User: How can a nanobody grip a stretch of beta strands where exposed phenylalanine and methionine sit among acidic side chains? It has to cover the greasy groups while leaving the charges a partner or access to water. The target is a DUF5629 domain-containing protein from Pseudomonas saxonica.

Target sequence: MSESNQTLRATLETSDMVVIDGLYAFDFSMDEKGLFIIAMEGRVEKRWNFTAAQIEAAVFNDQLQSWLLNGDAGEHRLVCSNAFTGNNNDEESEVADEA

Starting nanobody: DVQLVESGGGLVQPGGSLRLSCAASGDGDLIHIYGWYRQAPGKQRELVATIKKDGSARYADSVKGRFTISRDNAKNTVYLQMNSLRPEDTAVYYCNAGRREGGRIDDIYWGQGTLVTVSS

Predicted complex (target, then binder):
Amino acid sequence: MSESNQTLRATLETSDMVVIDGLYAFDFSMDEKGLFIIAMEGRVEKRWNFTAAQIEAAVFNDQLQSWLLNGDAGEHRLVCSNAFTGNNNDEESEVADEA
Amino acid sequence: DVQLVESGGGLVQPGGSLRLSCAASGDGDLIHIYGWYRQAPGKQRELVATIKKDGSARYADSVKGRFTISRDNAKNTVYLQMNSLRPEDTAVYYCNAGRREGGRIDDIYWGQGTLVTVSS
Repeated sequence: MSESNQTLRATLETSDMVVIDGLYAFDFSMDEKGLFIIAMEGRVEKRWNFTAAQIEAAVFNDQLQSWLLNGDAGEHRLVCSNAFTGNNNDEESEVADEA
Repeated sequence: DVQLVESGGGLVQPGGSLRLSCAASGDGDLIHIYGWYRQAPGKQRELVATIKKDGSARYADSVKGRFTISRDNAKNTVYLQMNSLRPEDTAVYYCNAGRREGGRIDDIYWGQGTLVTVSS
């Protein structure tokens, strides 16, 4: 089993916020059937549904610092924010001031 | 239906604090999630913070650590405590609310907005 094997599902379980295609989610929820995301682009409601299989197929792109997730309408970029950005266990966090 | 009324906007100095309120009337018991959005001049309306019925809160990165969202479910009211205000926080602030039926947010309601101006 890989020591650094992270999944989108595990990441989402510890995430405070999800940004999908540059939009902060109004709400997101995940269950056995998949991931539901709703965001507001201005006044327009945007909704996404991803199946469990689509979630499990997601890959993390280190250069973009985001997950690449294929849905029914194409590829989407997810940025998951949390209180722990995934580097506090291995060493000190990144330099806090790099934005 | 749900009607939302924001209050508490005004003029405040940089570094100052302001508390916004948003009262929901109508079927407020069905509100699963409240949000605060803001629209600065010439910009799109953007998310500031959300809070679910269980009290779990989420924030845009630009306000994390400075703003606190809270809700009083008995009063069907959501609040935004804004500290360490900066000129770039100047915007019309909108409350919204999401009603859940069938396990998903099905309707979203918006308030009319309250103006916050951060200027010396």

Model: The starting binder surrounds target F26 with I33, Y37, T50, N96 and I108, while its K52, R58 and R100 form salt bridges with target D27. Numbering is sequential along each chain, not an antibody scheme. Structures and outcomes alike are computed, not measured, with each effect inferred from the modelled interface. Every mutant is compared with the template, the best binder so far.

User: What do G35→L in CDR1 and R104→K in CDR3 do?

Model: The predicted effect is strongly negative. In the template, G35 grazes target F26, while R104 lies against target F36 and hydrogen-bonds to target N49. The mutant cannot be placed reliably, so its contacts are unknown. Leucine may crowd the target's F26 ring, but neither substitution is isolated.

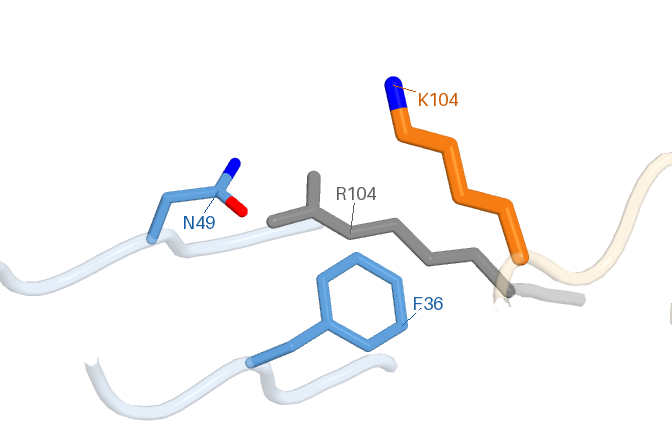
R104→K near target F36 and N49, overlaid on the template's pose, with the old side chain gray, the new one orange and target residues blue. Dashes in these pictures mark polar contacts in a single prediction; the text goes by what most predictions agree on, which may be fewer bonds.

User: What about Y34→F with G35→F, both in CDR1?

Model: This pair is expected to hurt badly. Both original residues only brush target F26, and no dependable pose emerges for the mutant. Position 34 merely loses a hydroxyl while position 35 gains a whole ring, so bulk at 35 is the likelier cause.

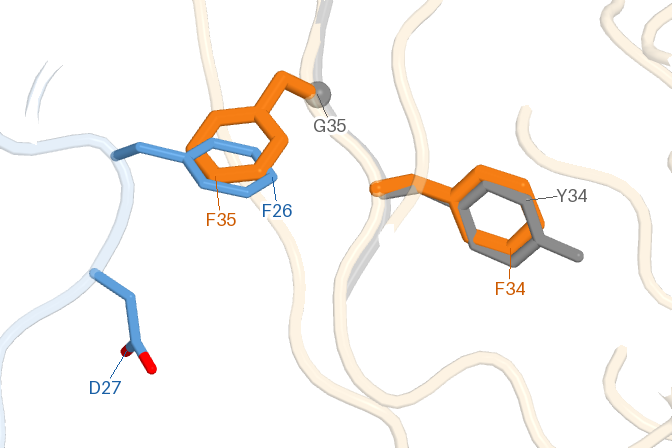
G35→F and Y34→F on the template's pose, with target F26 and D27.

User: And I33→R in CDR1 with R58→N in CDR2?

Model: They bring a predicted loss. I33 rests against target F26 and D27; arginine keeps the F26 contact, hydrogen-bonds to that residue's backbone and forms a salt bridge with D27. Meanwhile, N58 touches target M17 and A83, giving up R58's bond to the target D16 backbone, its salt bridge with D27 and its contact with F28. Either substitution could be responsible.

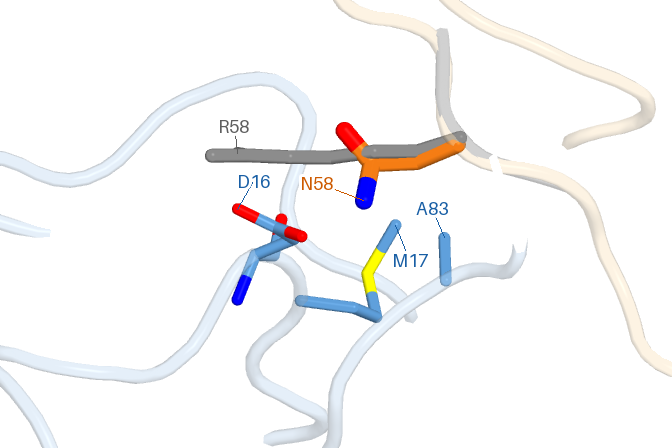
R58→N with target D16, M17 and A83, the old binder overlaid on the new pose.

User: How do H32→D in CDR1 and I105→V in CDR3 fare?

Model: They are expected to help, and both enter the template. H32 skims target D27, whereas D32 has no lasting contact. V105 keeps isoleucine's backbone hydrogen bond to target R47 and, as the binder shifts, settles against target F26, D27 and I38. The shorter side chain may let the loop sit closer, though the credit belongs to the pair.

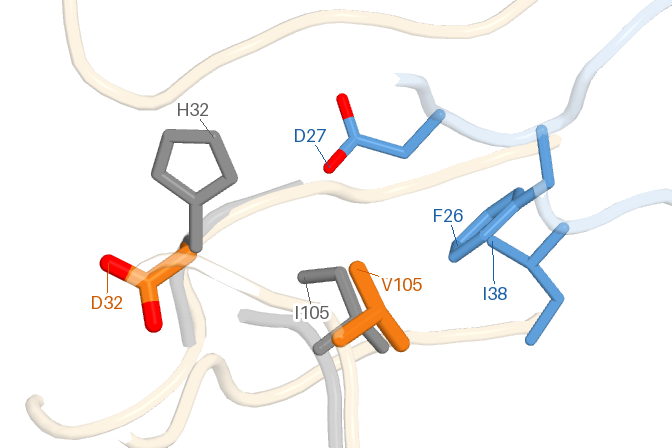
I105→V and H32→D with target F26, D27 and I38, the old binder overlaid on the new pose.

User: What happens with A57→H and Y59→R in CDR2?

Model: The predicted effect is negative. A57 has no stable partner, and Y59 lightly touches target M17 and Y24. In an altered pose, H57 brushes target F84 and N87, while R59 leans on target N88 and bonds to its backbone. New contacts alone evidently do not make a better design.

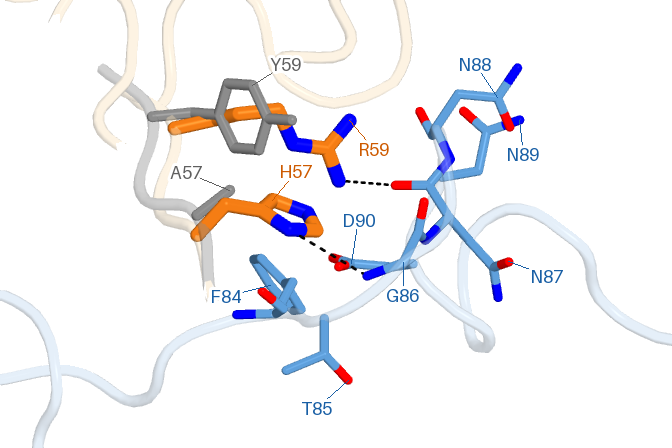
Y59→R and A57→H with the target stretch from F84 to D90.

User: What does I108→V in CDR3 do?

Model: The prediction is essentially unchanged, so I108 stays. Isoleucine contacts target F26, I38, M40 and E45. Valine, one carbon smaller, retains M40 and E45 in a shifted pose, suggesting that the extra reach is dispensable.

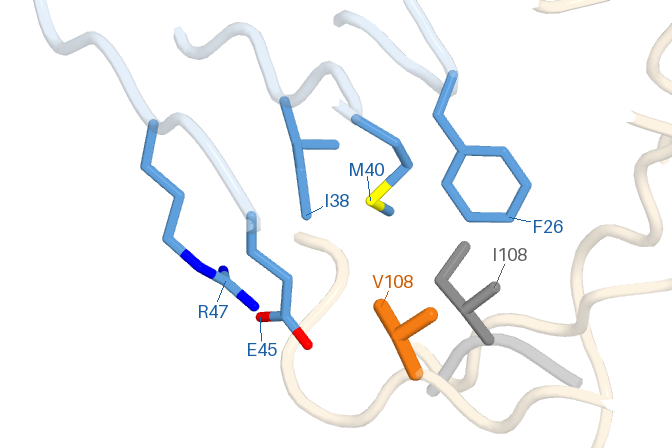
I108→V among target F26, I38, M40, E45 and R47.

User: And I31→V in CDR1 with R100→Y in CDR3?

Model: This is a predicted gain, and the mutant becomes the template. Position 31 makes no persistent contact before or after. At 100, a salt bridge to target D27 becomes a hydrogen bond, and the pose moves. With binder K52 also near that carboxylate, a neutral donor may suit it better than another positive charge, but a contribution from V31 cannot be excluded.

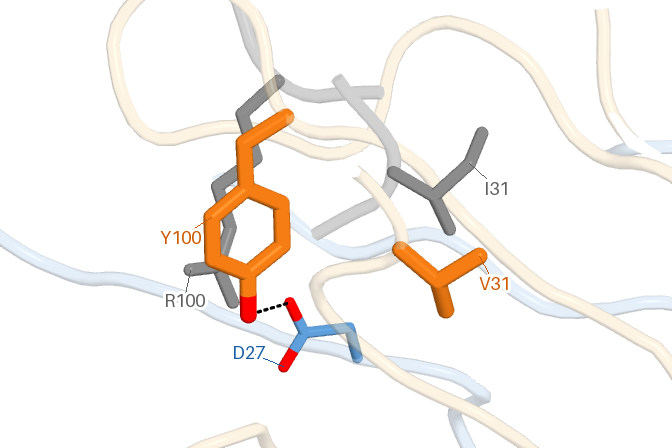
R100→Y and I31→V with target D27.

User: What about R58→A in CDR2?

Model: Its predicted effect is positive, so A58 is carried forward. In this template, R58 contacts target D16 and bonds to its backbone, but no longer pairs with target D27. Alanine loses the hydrogen bond yet fits against target D16 and M17, and binder framework residue L47 now reaches M17 too. Removing a long, charged side chain plausibly allows closer nonpolar packing around the methionine.

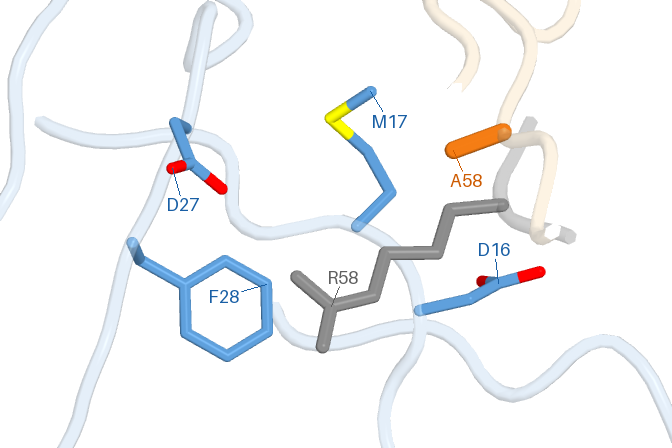
R58→A with target D16, M17, D27 and F28.

User: How does G35→V fare by itself?

Model: It is expected to hurt. Valine presses on target F26, which glycine hardly reaches, but binder T50 loses its contact with that ring and L47 loses target M17. All three mutants with a larger residue at 35 fare worse, suggesting that glycine leaves room the ring needs.

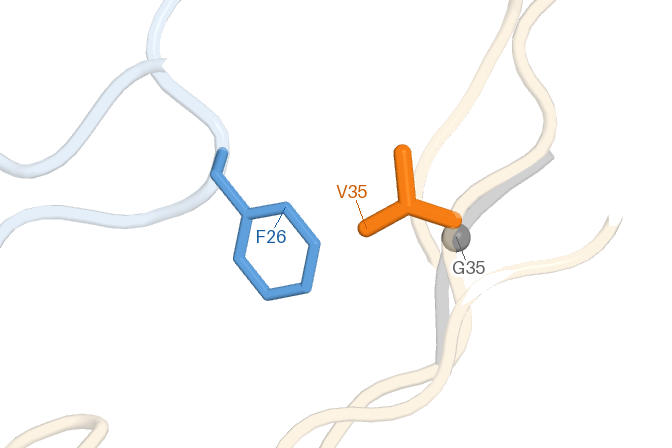
G35→V beside target F26.

User: And A97→V in CDR3?

Model: The predicted effect is neutral, and the template keeps A97. Either residue only grazes target F26, so the added methyl groups appear to contribute little to the interface.

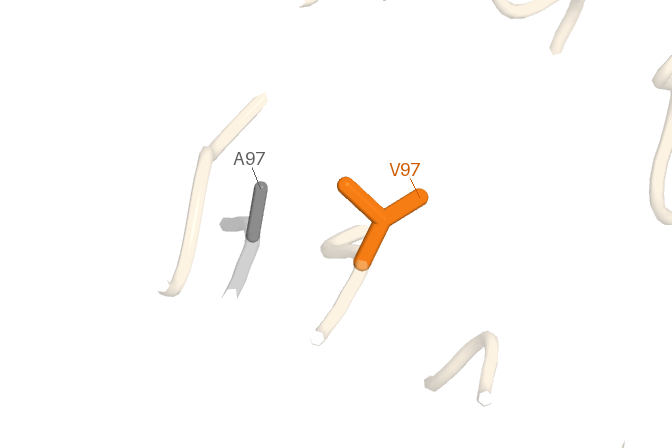
A97→V, with no target residue near enough to draw.

User: What comes of D54→F and Y59→E in CDR2?

Model: A loss is predicted. Position 54 has no regular target contact as either residue, and E59 loses tyrosine's light touch on target M17 and Y24. Those contacts explain little. An exposed phenylalanine or a new charge near an acidic target might be the cost.

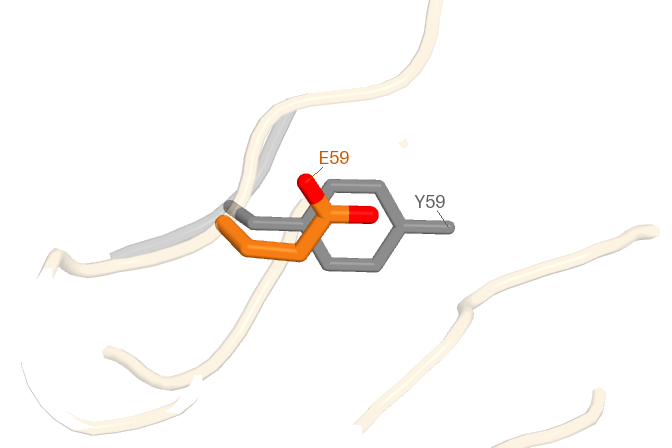
Y59→E, with no target residue near enough to draw.

User: What if G28→A in CDR1 accompanies I108→V?

Model: No clear change is expected, and neither is kept. Position 28 does not engage the target in either form. I108 now rests on target F26 and E45, while valine meets M40 and E45, apparently an even exchange of hydrophobic partners.

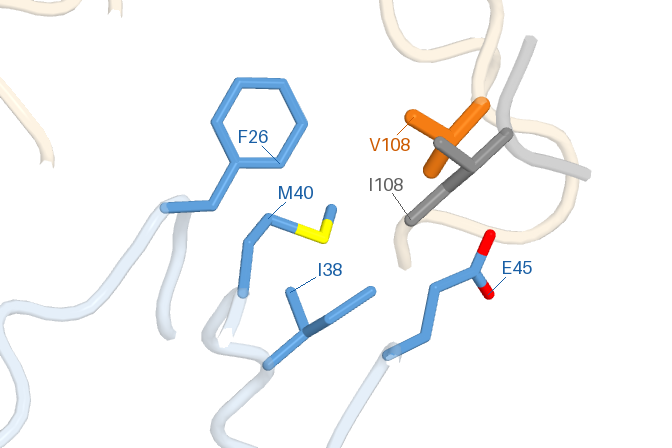
I108→V with target F26, I38, M40 and E45.

User: How about G98→N and D106→Y in CDR3?

Model: The predicted loss is large. In the template, G98 sits at the edge of target F26, and the backbone of D106 hydrogen-bonds to target R47. The mutant has no trustworthy pose. Replacing a flexible glycine or adding an aromatic ring could distort the loop, but the two effects cannot be separated.

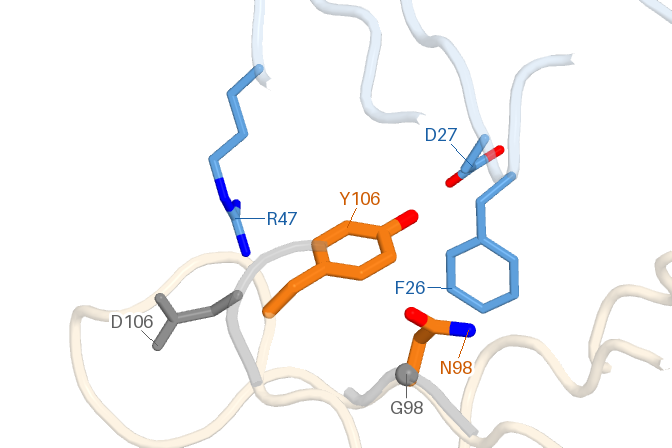
D106→Y and G98→N on the template's pose, with target F26, D27 and R47.

User: What do Y59→F and R104→N do together?

Model: They leave the prediction about level, so the template stands. F59 brushes target M17 and Y24 just as tyrosine does. In a shifted pose, N104 keeps arginine's contact with target F36 and hydrogen-bonds to target S29 instead of N49. Neither the hydroxyl at 59 nor the charge at 104 appears essential.

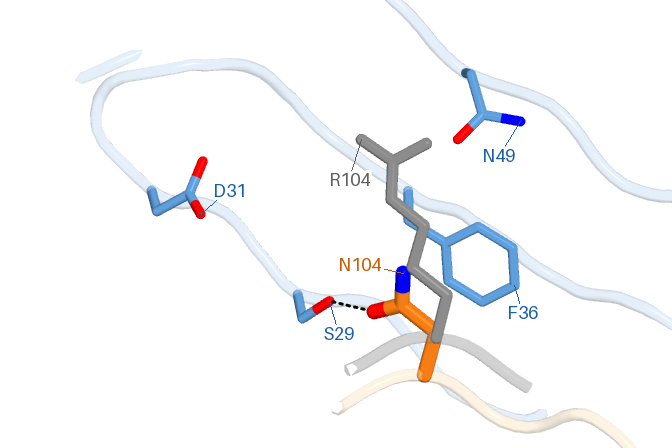
R104→N with target S29, D31, F36 and N49.

User: And I33→R alone?

Model: That is expected to hurt. Like isoleucine, arginine lies against target F26 and D27, and it adds a bond to the F26 backbone and a salt bridge with D27. However, binder K52 loses its own bridge to that aspartate, and L47 loses target M17. The new charge seems to displace an existing partner, and I33→R may also account for part of the earlier loss with R58→N.

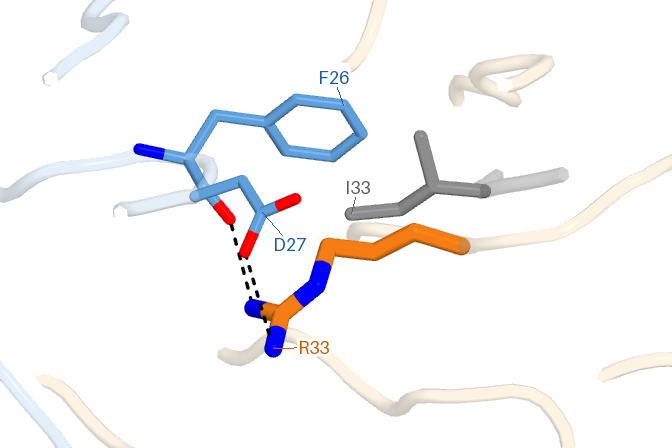
I33→R beside target F26 and D27.

User: What about T50→Q in CDR2 with I108→L in CDR3?

Model: The predicted effect is sharply negative. Q50 touches target F26 as threonine does, while L108 keeps target F26 and E45 and adds I38. The pose shifts, but the contacts do not explain the loss. A longer polar side chain at 50 may fit poorly beside the ring, or leucine's different branching may matter.

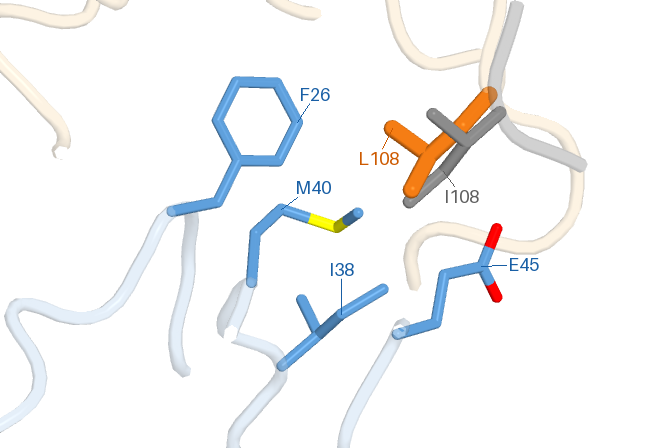
I108→L with target F26, I38, M40 and E45.

User: Which design comes out best overall?

Model: The template carrying I31→V, H32→D, R58→A, R100→Y and I105→V does. It shows a large predicted gain over the start, and its interface is modelled with confidence.

Final nanobody: DVQLVESGGGLVQPGGSLRLSCAASGDGDLVDIYGWYRQAPGKQRELVATIKKDGSAAYADSVKGRFTISRDNAKNTVYLQMNSLRPEDTAVYYCNAGRYEGGRVDDIYWGQGTLVTVSS

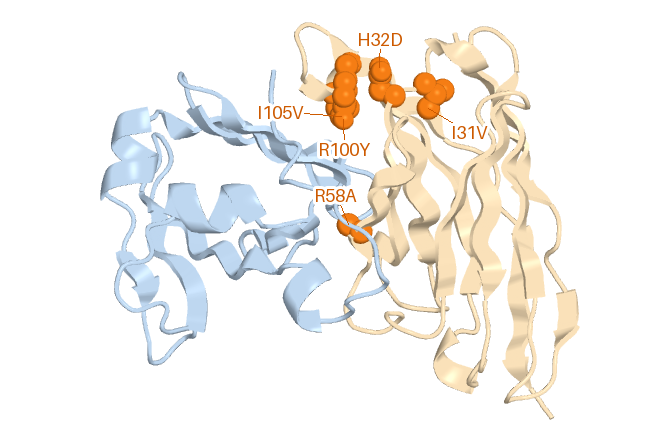
The final complex, with the target pale blue, the binder pale orange and side chains that differ from the start as orange spheres.

User: What does this target want from a binder?

Model: The predictions favor a largely nonpolar enclosure for target F26, formed by binder I33, Y37, T50, N96, V105 and I108, with glycine leaving space at 35. Valine serves about equally well at 108. The framework extends the interface: Y37 and W110 cover target M40, while L47, A60 and D61 engage target Y24. A small side chain at binder position 58 is favored beside target M17.

For target D27, the favored partners are a charge from binder K52 and a neutral hydrogen bond from Y100. The CDR3 backbone at 105 and 106 holds target R47, and position 104 appears to accept arginine or asparagine against target F36.

The predictions argue most directly against bulk at binder position 35 and a competing arginine at 33. A charge at 59, G98→N with D106→Y, and T50→Q with I108→L also look unfavorable, though that evidence comes only from paired substitutions.